# Substitutions in an antibody Fv against a DUF7668 domain-containing protein

The target was a DUF7668 domain-containing protein from Oscillospiraceae.

Target sequence: MHGYQIRTLIEKMYLIQRLIVEQNWDELKKTCKIACEVEEILYEINQYPGKITCCENINDFFDTLVLGDFDGFNIYATIDFWYDNEQSDLSMECYAEFYGRLLKSITLNKVHVF

Starting Fv, with heavy (HC) and light (LC) chains each numbered sequentially: VH: QVQLVQSGGGVVQPGRSLKLSCLASGYSIALSSMNWVKQRPGRGLEWIGRIEGSKGSTHYNQDFKDRFTISRDKSKNTLYLQMNSLRPEDTAVYYCARTNGKALADWGQGTLVTVSS VL: DIQMTQSPSTLSASVGDRVTITCKASENIGYYLSWYQQKPGKAPKLLIYGASNLQTGVPSRFSGSGSGTDFTLTISSLQPDDFATYYCGQIQSYPLTFGQGTKVEVK

Backbone model:
């Protein structure tokens, strides 16, 4: 997977995570496809002590990225949520489709402890 | 930096109990899943169970669920394994391990438990 | 329970060799497969997570591949520090399970 695709993917996943943290569900629905219920997302993120936060350091955020197998077009990826600026065991999983440099689509599959 | 420091092992007779400790530093155990893993001498790795970072939900390998209990003390940042009714086949090194969401990323040094008559 | 089967059980190799270890899951585990290295008297060390993602601080001669049921760990040029036992492990479903191990020893 090329570096420019990884950068595009991580930037989009960061935006998706921020919208979940802010509970901006209307903008989230414009930003990605959603394959789970908002109620399920809320249930998972509310199981933790402390305040859910966005990671302010992009390198620390990138360090939680897990990439699945890339077939040249499609990939699964996960990234972790943060509480009180500390990494948690809660992840969001996305499914992305690429046409070359273009991120054609991204789907939020689930919010889950793996 | 994450460190897991284990204690509480030893030699015990069959039928007795032991409580193992795993002290975490460099992160809060309230935010990460913590695991116990067994390794008998000369054998592979066997997952005992975990306690999740959130409300402390536990999941057990069925082989251990009746005799072993996982708990934690968040104020001490310490994970515990209570082992009851110990048997000779429980003789092993016991590891605590932190999940980074995708794998067992950080491991304690291991604690030897010897159960002999 | 998902059974993890490694091949080979023991492998004799020399420094500089390309080493390949395989791991097969009894059920589809997607990409939720990890590789661990263990030396005598030491705890396991994570090498690869999510089938192909290199853990921070692990040398680039280690690589992982596969998805679904068939996975491979490759050491492109074996070094003296790489003589050890290697385990695969899955985190897709409970209980978490490990392969039986592959011992890489000096030829």
């Amino acid at each position: 997977m090329h570096g420019y695709q990884i950068r595009t993917l991580i930037e989009k996943m960061y935006l998706i995570q921020r919208l979940i943290v802010e509970q901006n569900w209307d903008e989230l629905k414009k930003t990605c496809k959603i394959a789970c219920e908002v109620e399920e997302i809320l249930y998972e993120i509310n199981q933790y002590p402390g305040k859910i936060t966005c990671c302010e350091n992009i390198n620390d955020f990138f360090d939680t990225l897990v990439l699945g197998d890339f077939d040249g077009f499609n990939i699964y990826a996960t990234i972790d949520f943060w509480y009180d600026n500390e990494q948690s065991d809660l992840s969001m999983e996305c499914y992305a489709e690429f046409y070359g440099r273009l991120l054609k689509s991204i789907t939020l599959n689930k919010v889950h402890v793996f | 930096q994450v460190q897991l420091v284990q204690s509480g092992g030893g030699v015990v007779q069959p039928g007795r109990s032991l409580k193992l400790s795993c002290l975490a530093s460099g992160y809060s155990i309230a935010l990460s899943s913590m695991n116990w893993v067994k390794q008998r001498p000369g054998r592979g790795l066997e997952w005992i169970g975990r306690i999740e970072g959130s409300k402390g939900s536990t999941h057990y390998n069925q082989d251990f669920k009746d005799r072993f209990t996982i708990s934690r003390d968040k104020s001490k940042n310490t994970l515990y394994l209570q082992m009851n009714s110990l048997r000779p086949e429980d003789t092993a090194v016991y590891y605590c391990a932190r999940t980074n969401g995708k794998a067992l990323a950080d491991w304690g040094q291991g604690t030897l438990v010897t159960v002999s008559s | 329970d998902i059974q993890m089967t490694q091949s080979p059980s023991t492998l004799s190799a020399s420094v500089g060799d390309r080493v390949t270890i395989t791991c097969k899951a009894s059920e589809n585990i997607g990409y939720y497969l990890s590789w661990y290295q263990q030396k005598p008297g030491k705890a396991p060390k994570l090498l690869i997570y999510g089938a192909s993602n290199l853990q921070t601080g692990v040398p680039s001669r280690f690589s992982g591949s596969g998805s679904g049921t068939d996975f491979t760990l490759t050491i492109s040029s074996l070094q003296p520090d790489d003589f050890a036992t290697y385990y695969c492990g899955q985190i897709q479903s409970y209980p978490l399970t490990f392969g039986q191990g592959t011992k890489v020893e000096v030829k």

All structures here were computed, so every effect on binding is a prediction rather than a measurement.

## Mutant 1: HC p.Ser28Ala

HC Ser28, in CDR-H1, only grazed target Glu86. Placed in the starting design, p.Ser28Ala left predicted binding where it was. Alanine brushed the same residue, suggesting that the hydroxyl contributed little. The starting Fv remained the working design.

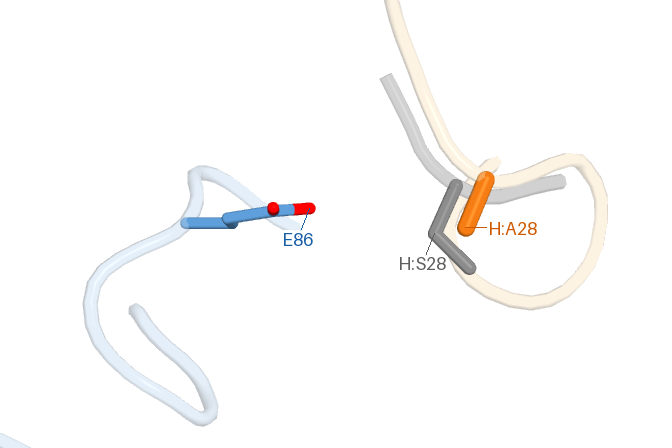
HC p.Ser28Ala beside target Glu86, with the old side chain gray, the new one orange and the target blue. Throughout, dashed lines are the polar contacts of just the one model drawn; the text counts only contacts that most of the models share.

## Mutant 2: LC p.Asn53Leu

LC Asn53, in CDR-L2, lay against target Val66 and hydrogen-bonded to the backbone of target Leu67. The binding outlook for p.Asn53Leu was computed to be negative, and it was dropped. No reliable bound structure emerged, but leucine's side chain cannot hydrogen-bond, which may explain the loss.

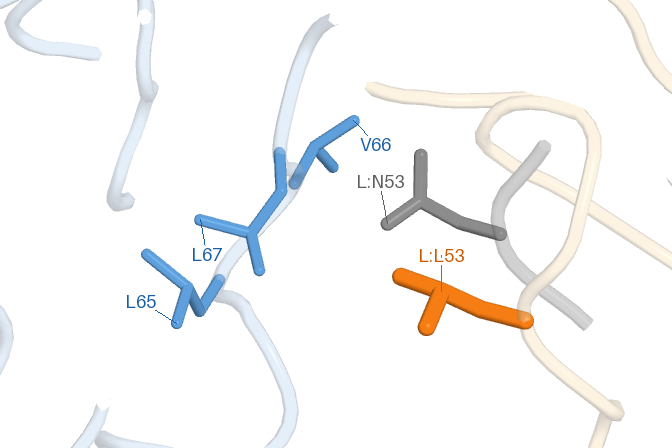
LC p.Asn53Leu with target Leu65, Val66 and Leu67.

## Mutant 3: HC p.Ser33Asn and HC p.Ser54Asn

HC Ser33, in CDR-H1, hydrogen-bonded to target Asp89 through both backbone and side chain, while HC Ser54, in CDR-H2, rested on target Tyr48. Per the model, the two asparagine substitutions probably impaired recognition, and neither was kept. The complex was too uncertain to read. Larger side chains may have crowded the site, though neither could be blamed individually.

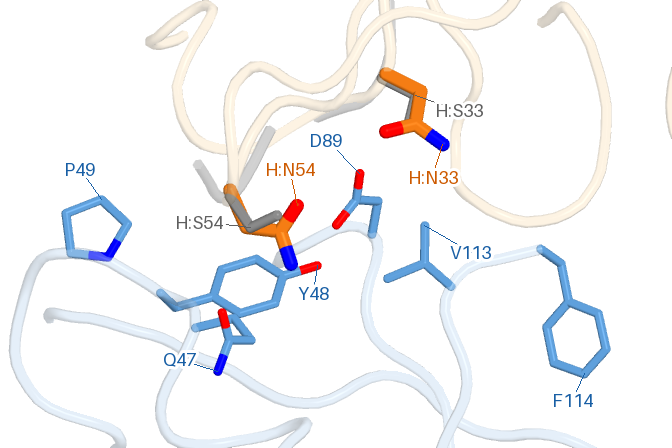
HC p.Ser33Asn and HC p.Ser54Asn with target residues including Gln47, Tyr48 and Asp89.

## Mutant 4: LC p.Tyr31Asn

LC Tyr31, in CDR-L1, contacted target Val66, Leu67, Gly68 and Tyr76 and hydrogen-bonded to target Glu93. Grafting p.Tyr31Asn onto the working design left its modelled grip essentially unchanged, so tyrosine stayed.

Asparagine retained only the contact with target Gly68. Meanwhile, HC Asn100 gained a hydrogen bond to target Gln87 and HC Lys102 settled against target Phe114, perhaps offsetting the loss.

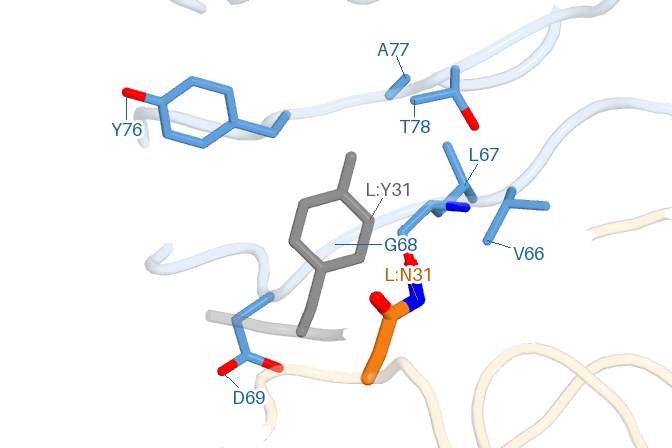
LC p.Tyr31Asn with target residues including Val66, Gly68 and Tyr76.

## Mutant 5: HC p.Arg50Met

HC Arg50, in CDR-H2, made only glancing contact with target Phe114. In the prediction, p.Arg50Met seemed unfavorable to binding, and it was discarded. The mutant could not be placed on the target with confidence. Methionine is long and flexible like arginine, so the missing charge or hydrogen-bond donors may have mattered.

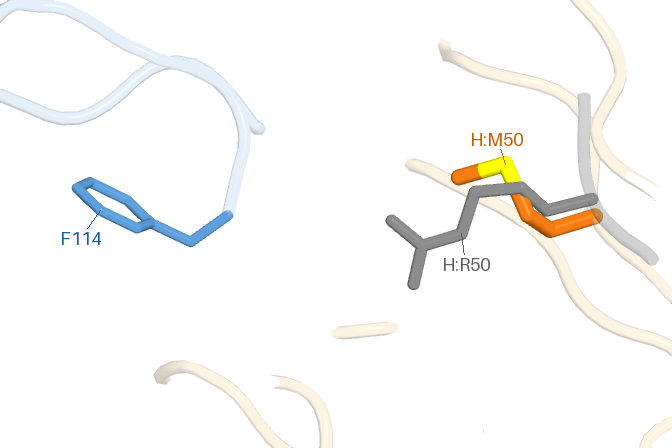
HC p.Arg50Met beside target Phe114.

## Mutant 6: HC p.Ser32Glu

HC Ser32, in CDR-H1, lightly touched target Asp89. The computed outcome of p.Ser32Glu was a large loss of binding, so serine stayed. There was no trustworthy structure to inspect. Plausibly, a bigger, negative side chain repelled target Asp89 or disturbed the hydrogen bonds that the flanking HC Leu31 and Ser33 made to it.

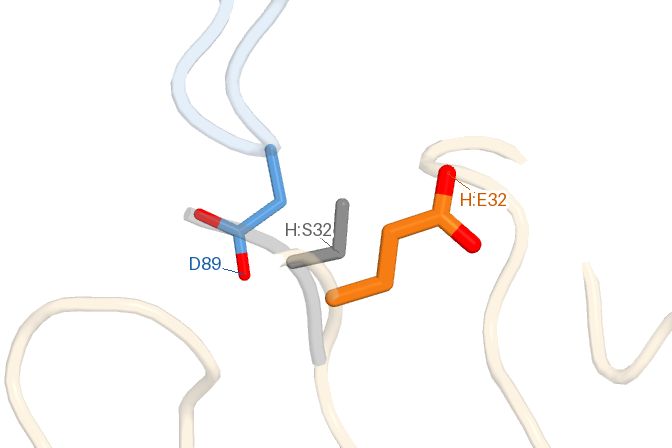
HC p.Ser32Glu beside target Asp89.

## Mutant 7: HC p.Arg50Ile

HC Arg50, at the edge of target Phe114, was next replaced with isoleucine. In the working design, p.Arg50Ile shifted predicted binding sharply for the worse, and it was rejected. Its binding geometry was unresolved. Like methionine, isoleucine removed the charged group, and its branching near the backbone may have added a poor fit.

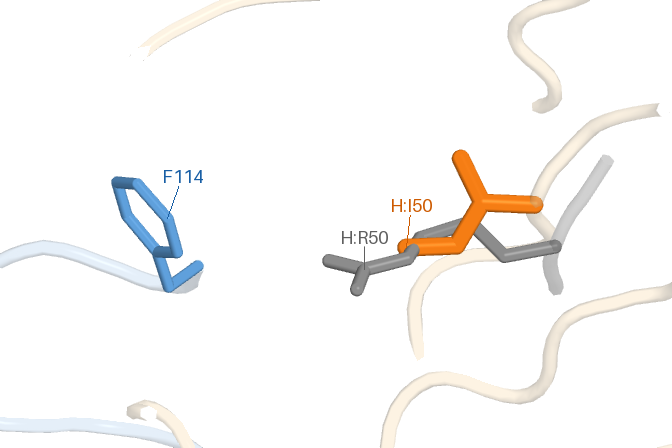
HC p.Arg50Ile beside target Phe114.

## Mutant 8: LC p.Ser52Gly

LC Ser52, in CDR-L2, just reached target Leu67. The predicted binding outlook for p.Ser52Gly was neutral, and it was not adopted. Glycine made no consistent contact, suggesting that this light touch was dispensable.

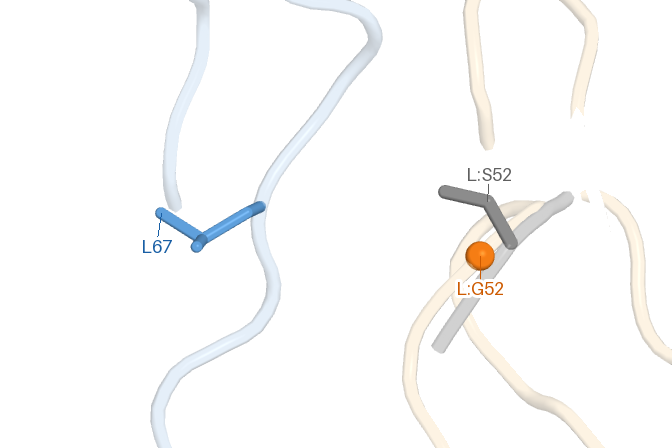
LC p.Ser52Gly beside target Leu67.

## Mutant 9: HC p.Ser57Pro

HC Ser57, in CDR-H2, had no lasting contact with the target. Per the model, p.Ser57Pro probably enhanced recognition greatly, and this mutant became the working design.

Proline did not engage the target either, but nearby HC Lys55 gained a backbone-to-backbone hydrogen bond with target Gln47. HC Asn100 also bonded to target Gln87, and HC Lys102 met target Phe114, although both contacts had appeared in mutant 4 without a net benefit. Proline restricts backbone rotation, so it may have held CDR-H2 in a shape suited to the target.

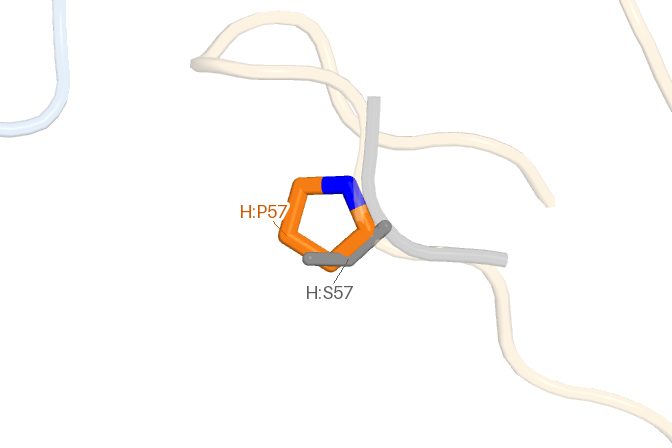
HC p.Ser57Pro, with no target residue near enough to be drawn.

## Mutant 10: LC p.Tyr32Ile and LC p.Tyr94Arg

LC Tyr32, in CDR-L1, leaned on target Thr78 and Phe114 and hydrogen-bonded to target Glu93. LC Tyr94, in CDR-L3, had no stable target contact. Grafting p.Tyr32Ile and p.Tyr94Arg onto the working design improved its predicted grip, and both were carried forward.

Isoleucine kept only the contact with target Phe114, a suitable nonpolar partner, while arginine found no steady partner on the target. LC Tyr31 regained the bond to target Glu93 that it had made in the starting design. The smaller neighbor may have allowed this, or arginine's charge may have suited the acidic target. Neither substitution was tested alone.

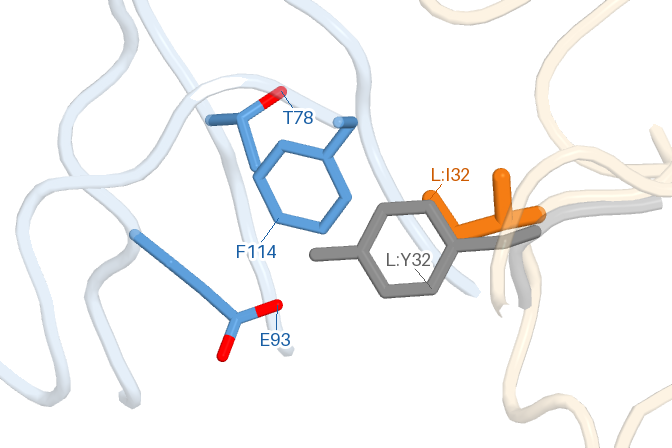
LC p.Tyr32Ile with target Thr78, Glu93 and Phe114.

## Mutant 11: LC p.Asn53Ile

LC Asn53 still hydrogen-bonded to the backbone of target Leu67. When modelled in the working design, p.Asn53Ile seemed strongly unfavorable to binding, and it was set aside.

Isoleucine lay against target Val66 but could not make that bond. The LC Tyr31 bond to target Glu93 also disappeared, as did the packing of HC Ser33 against target Asp89. Together with mutant 2, this suggested that the target loop's backbone needed a polar partner, for which hydrophobic contact was no substitute.

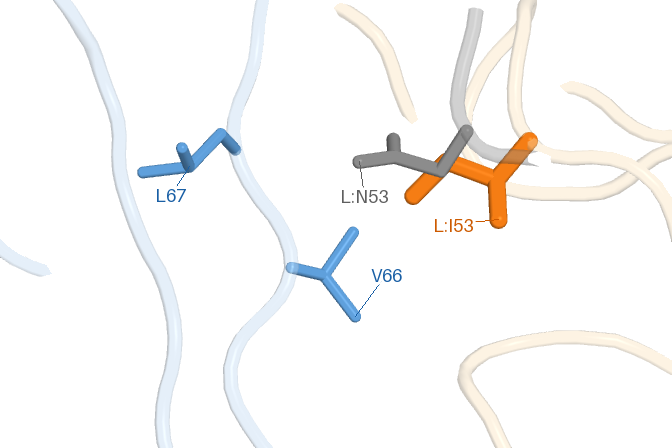
LC p.Asn53Ile with target Val66 and Leu67.

## Mutant 12: HC p.Gly101Leu

HC Gly101, in CDR-H3, scarcely reached target Val66. The predicted outcome of p.Gly101Leu was a gain in binding, and it joined the working design.

Leucine nestled against that valine, probably burying more nonpolar surface. Unlike the substitutions at LC Asn53, it added hydrophobic bulk near this loop without sacrificing a side-chain hydrogen bond.

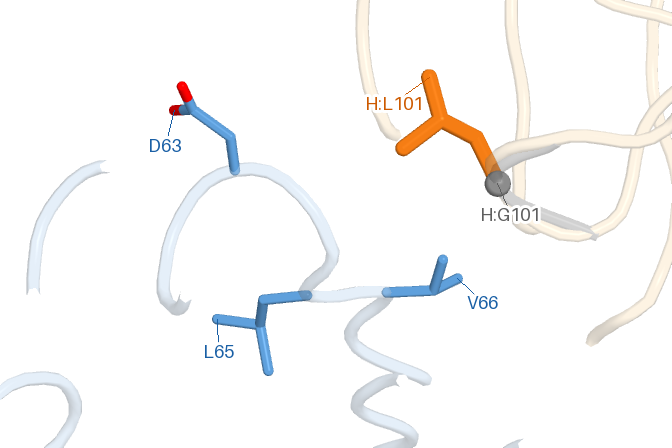
HC p.Gly101Leu with target Asp63, Leu65 and Val66.

## Mutant 13: LC p.Gln92Ser

LC Gln92, in CDR-L3, skimmed target Lys110 and Phe114. Placed in the working design, p.Gln92Ser left expected binding about where it was, and glutamine stayed. The shorter serine had no persistent target contact, so those marginal touches probably counted for little.

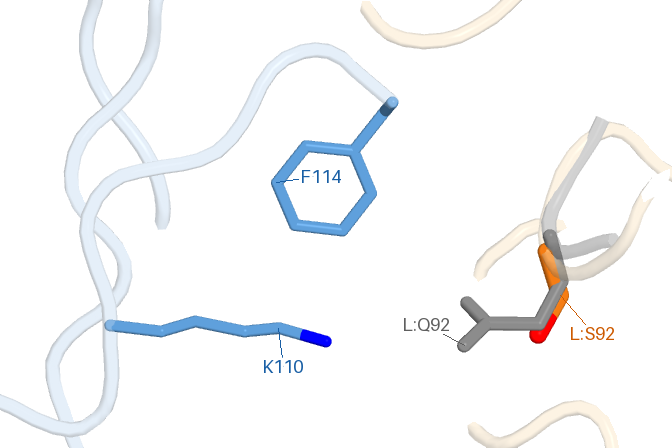
LC p.Gln92Ser with target Lys110 and Phe114.

## Mutant 14: HC p.Ser54Ile

HC Ser54 sat against target Gln47 and Tyr48. The modelled binding outlook for p.Ser54Ile was neutral, and it was not retained.

Isoleucine contacted target Tyr48, Tyr83 and Leu90, and its backbone hydrogen-bonded to target Asp89. HC Lys55 gained a salt bridge with target Glu44 but lost its backbone bond to target Gln47, and HC Ser33 no longer packed against target Asp89. The gains and losses may simply have cancelled.

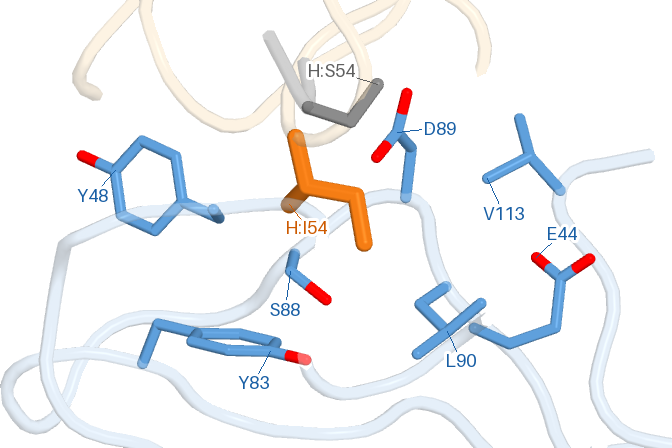
HC p.Ser54Ile with target residues including Glu44, Tyr48, Tyr83, Asp89 and Leu90.

## Mutant 15: HC p.Ser28Thr

HC Ser28 still only brushed target Glu86. Per the model, p.Ser28Thr probably left recognition intact, and the working design stood. Threonine hydrogen-bonded to that glutamate through both backbone and side chain. Such bonds at an interface's edge may do little more than replace bonds to water, which would also fit the neutral alanine result.

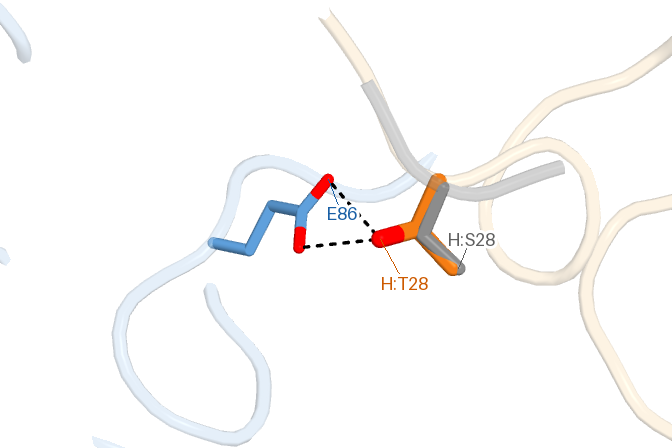
HC p.Ser28Thr beside target Glu86.

## The final design and what the predictions favored

The best design came from mutant 12 and carried HC p.Ser57Pro, HC p.Gly101Leu, LC p.Tyr32Ile and LC p.Tyr94Arg. Its predicted binding was far better than that of the starting Fv, and its interface was modelled with confidence.

Final sequence: VH: QVQLVQSGGGVVQPGRSLKLSCLASGYSIALSSMNWVKQRPGRGLEWIGRIEGSKGPTHYNQDFKDRFTISRDKSKNTLYLQMNSLRPEDTAVYYCARTNLKALADWGQGTLVTVSS VL: DIQMTQSPSTLSASVGDRVTITCKASENIGYILSWYQQKPGKAPKLLIYGASNLQTGVPSRFSGSGSGTDFTLTISSLQPDDFATYYCGQIQSRPLTFGQGTKVEVK

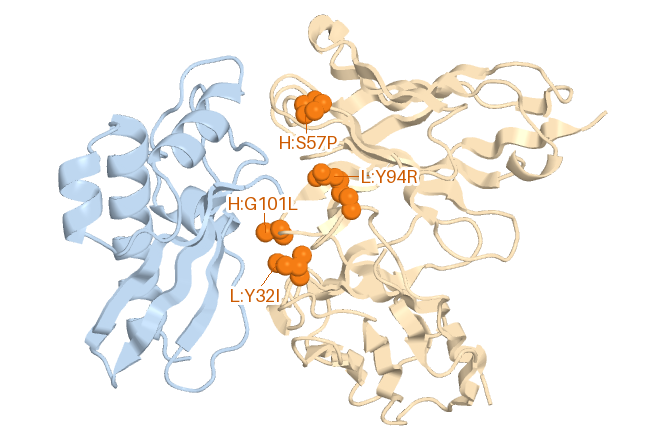
The final complex, with the target pale blue, the Fv pale orange and the substituted side chains as orange spheres.

The predictions favored a set of polar anchors. HC Leu31, Ser33 and Gly53 hydrogen-bonded to target Asp89, largely through their backbones. HC Lys102 supplied a positive charge for target Asp80 and a bond to target Ser91. LC Asn53 and HC Arg50 bonded to the backbones of target Leu67 and Phe114 respectively, and both positions appeared to need their polar groups.

Around those anchors, the models favored nonpolar cover for two target residues. Target Val66 was met by HC Leu101 and LC Tyr31 and Tyr49, and target Phe114 by LC Ile32 and Ile91, although the benefit of LC Ile32 was seen only alongside LC Arg94. Proline at HC 57 gave the one large predicted gain, probably by shaping its loop.

The predictions argued against hydrophobic replacements for LC Asn53 or HC Arg50, glutamate at HC 32 beside target Asp89, and paired asparagines at HC 33 and 54. Extra contacts from HC 28 or 54 brought no net benefit. Overall, they favored adding nonpolar bulk where there was room while leaving the existing hydrogen bonds intact.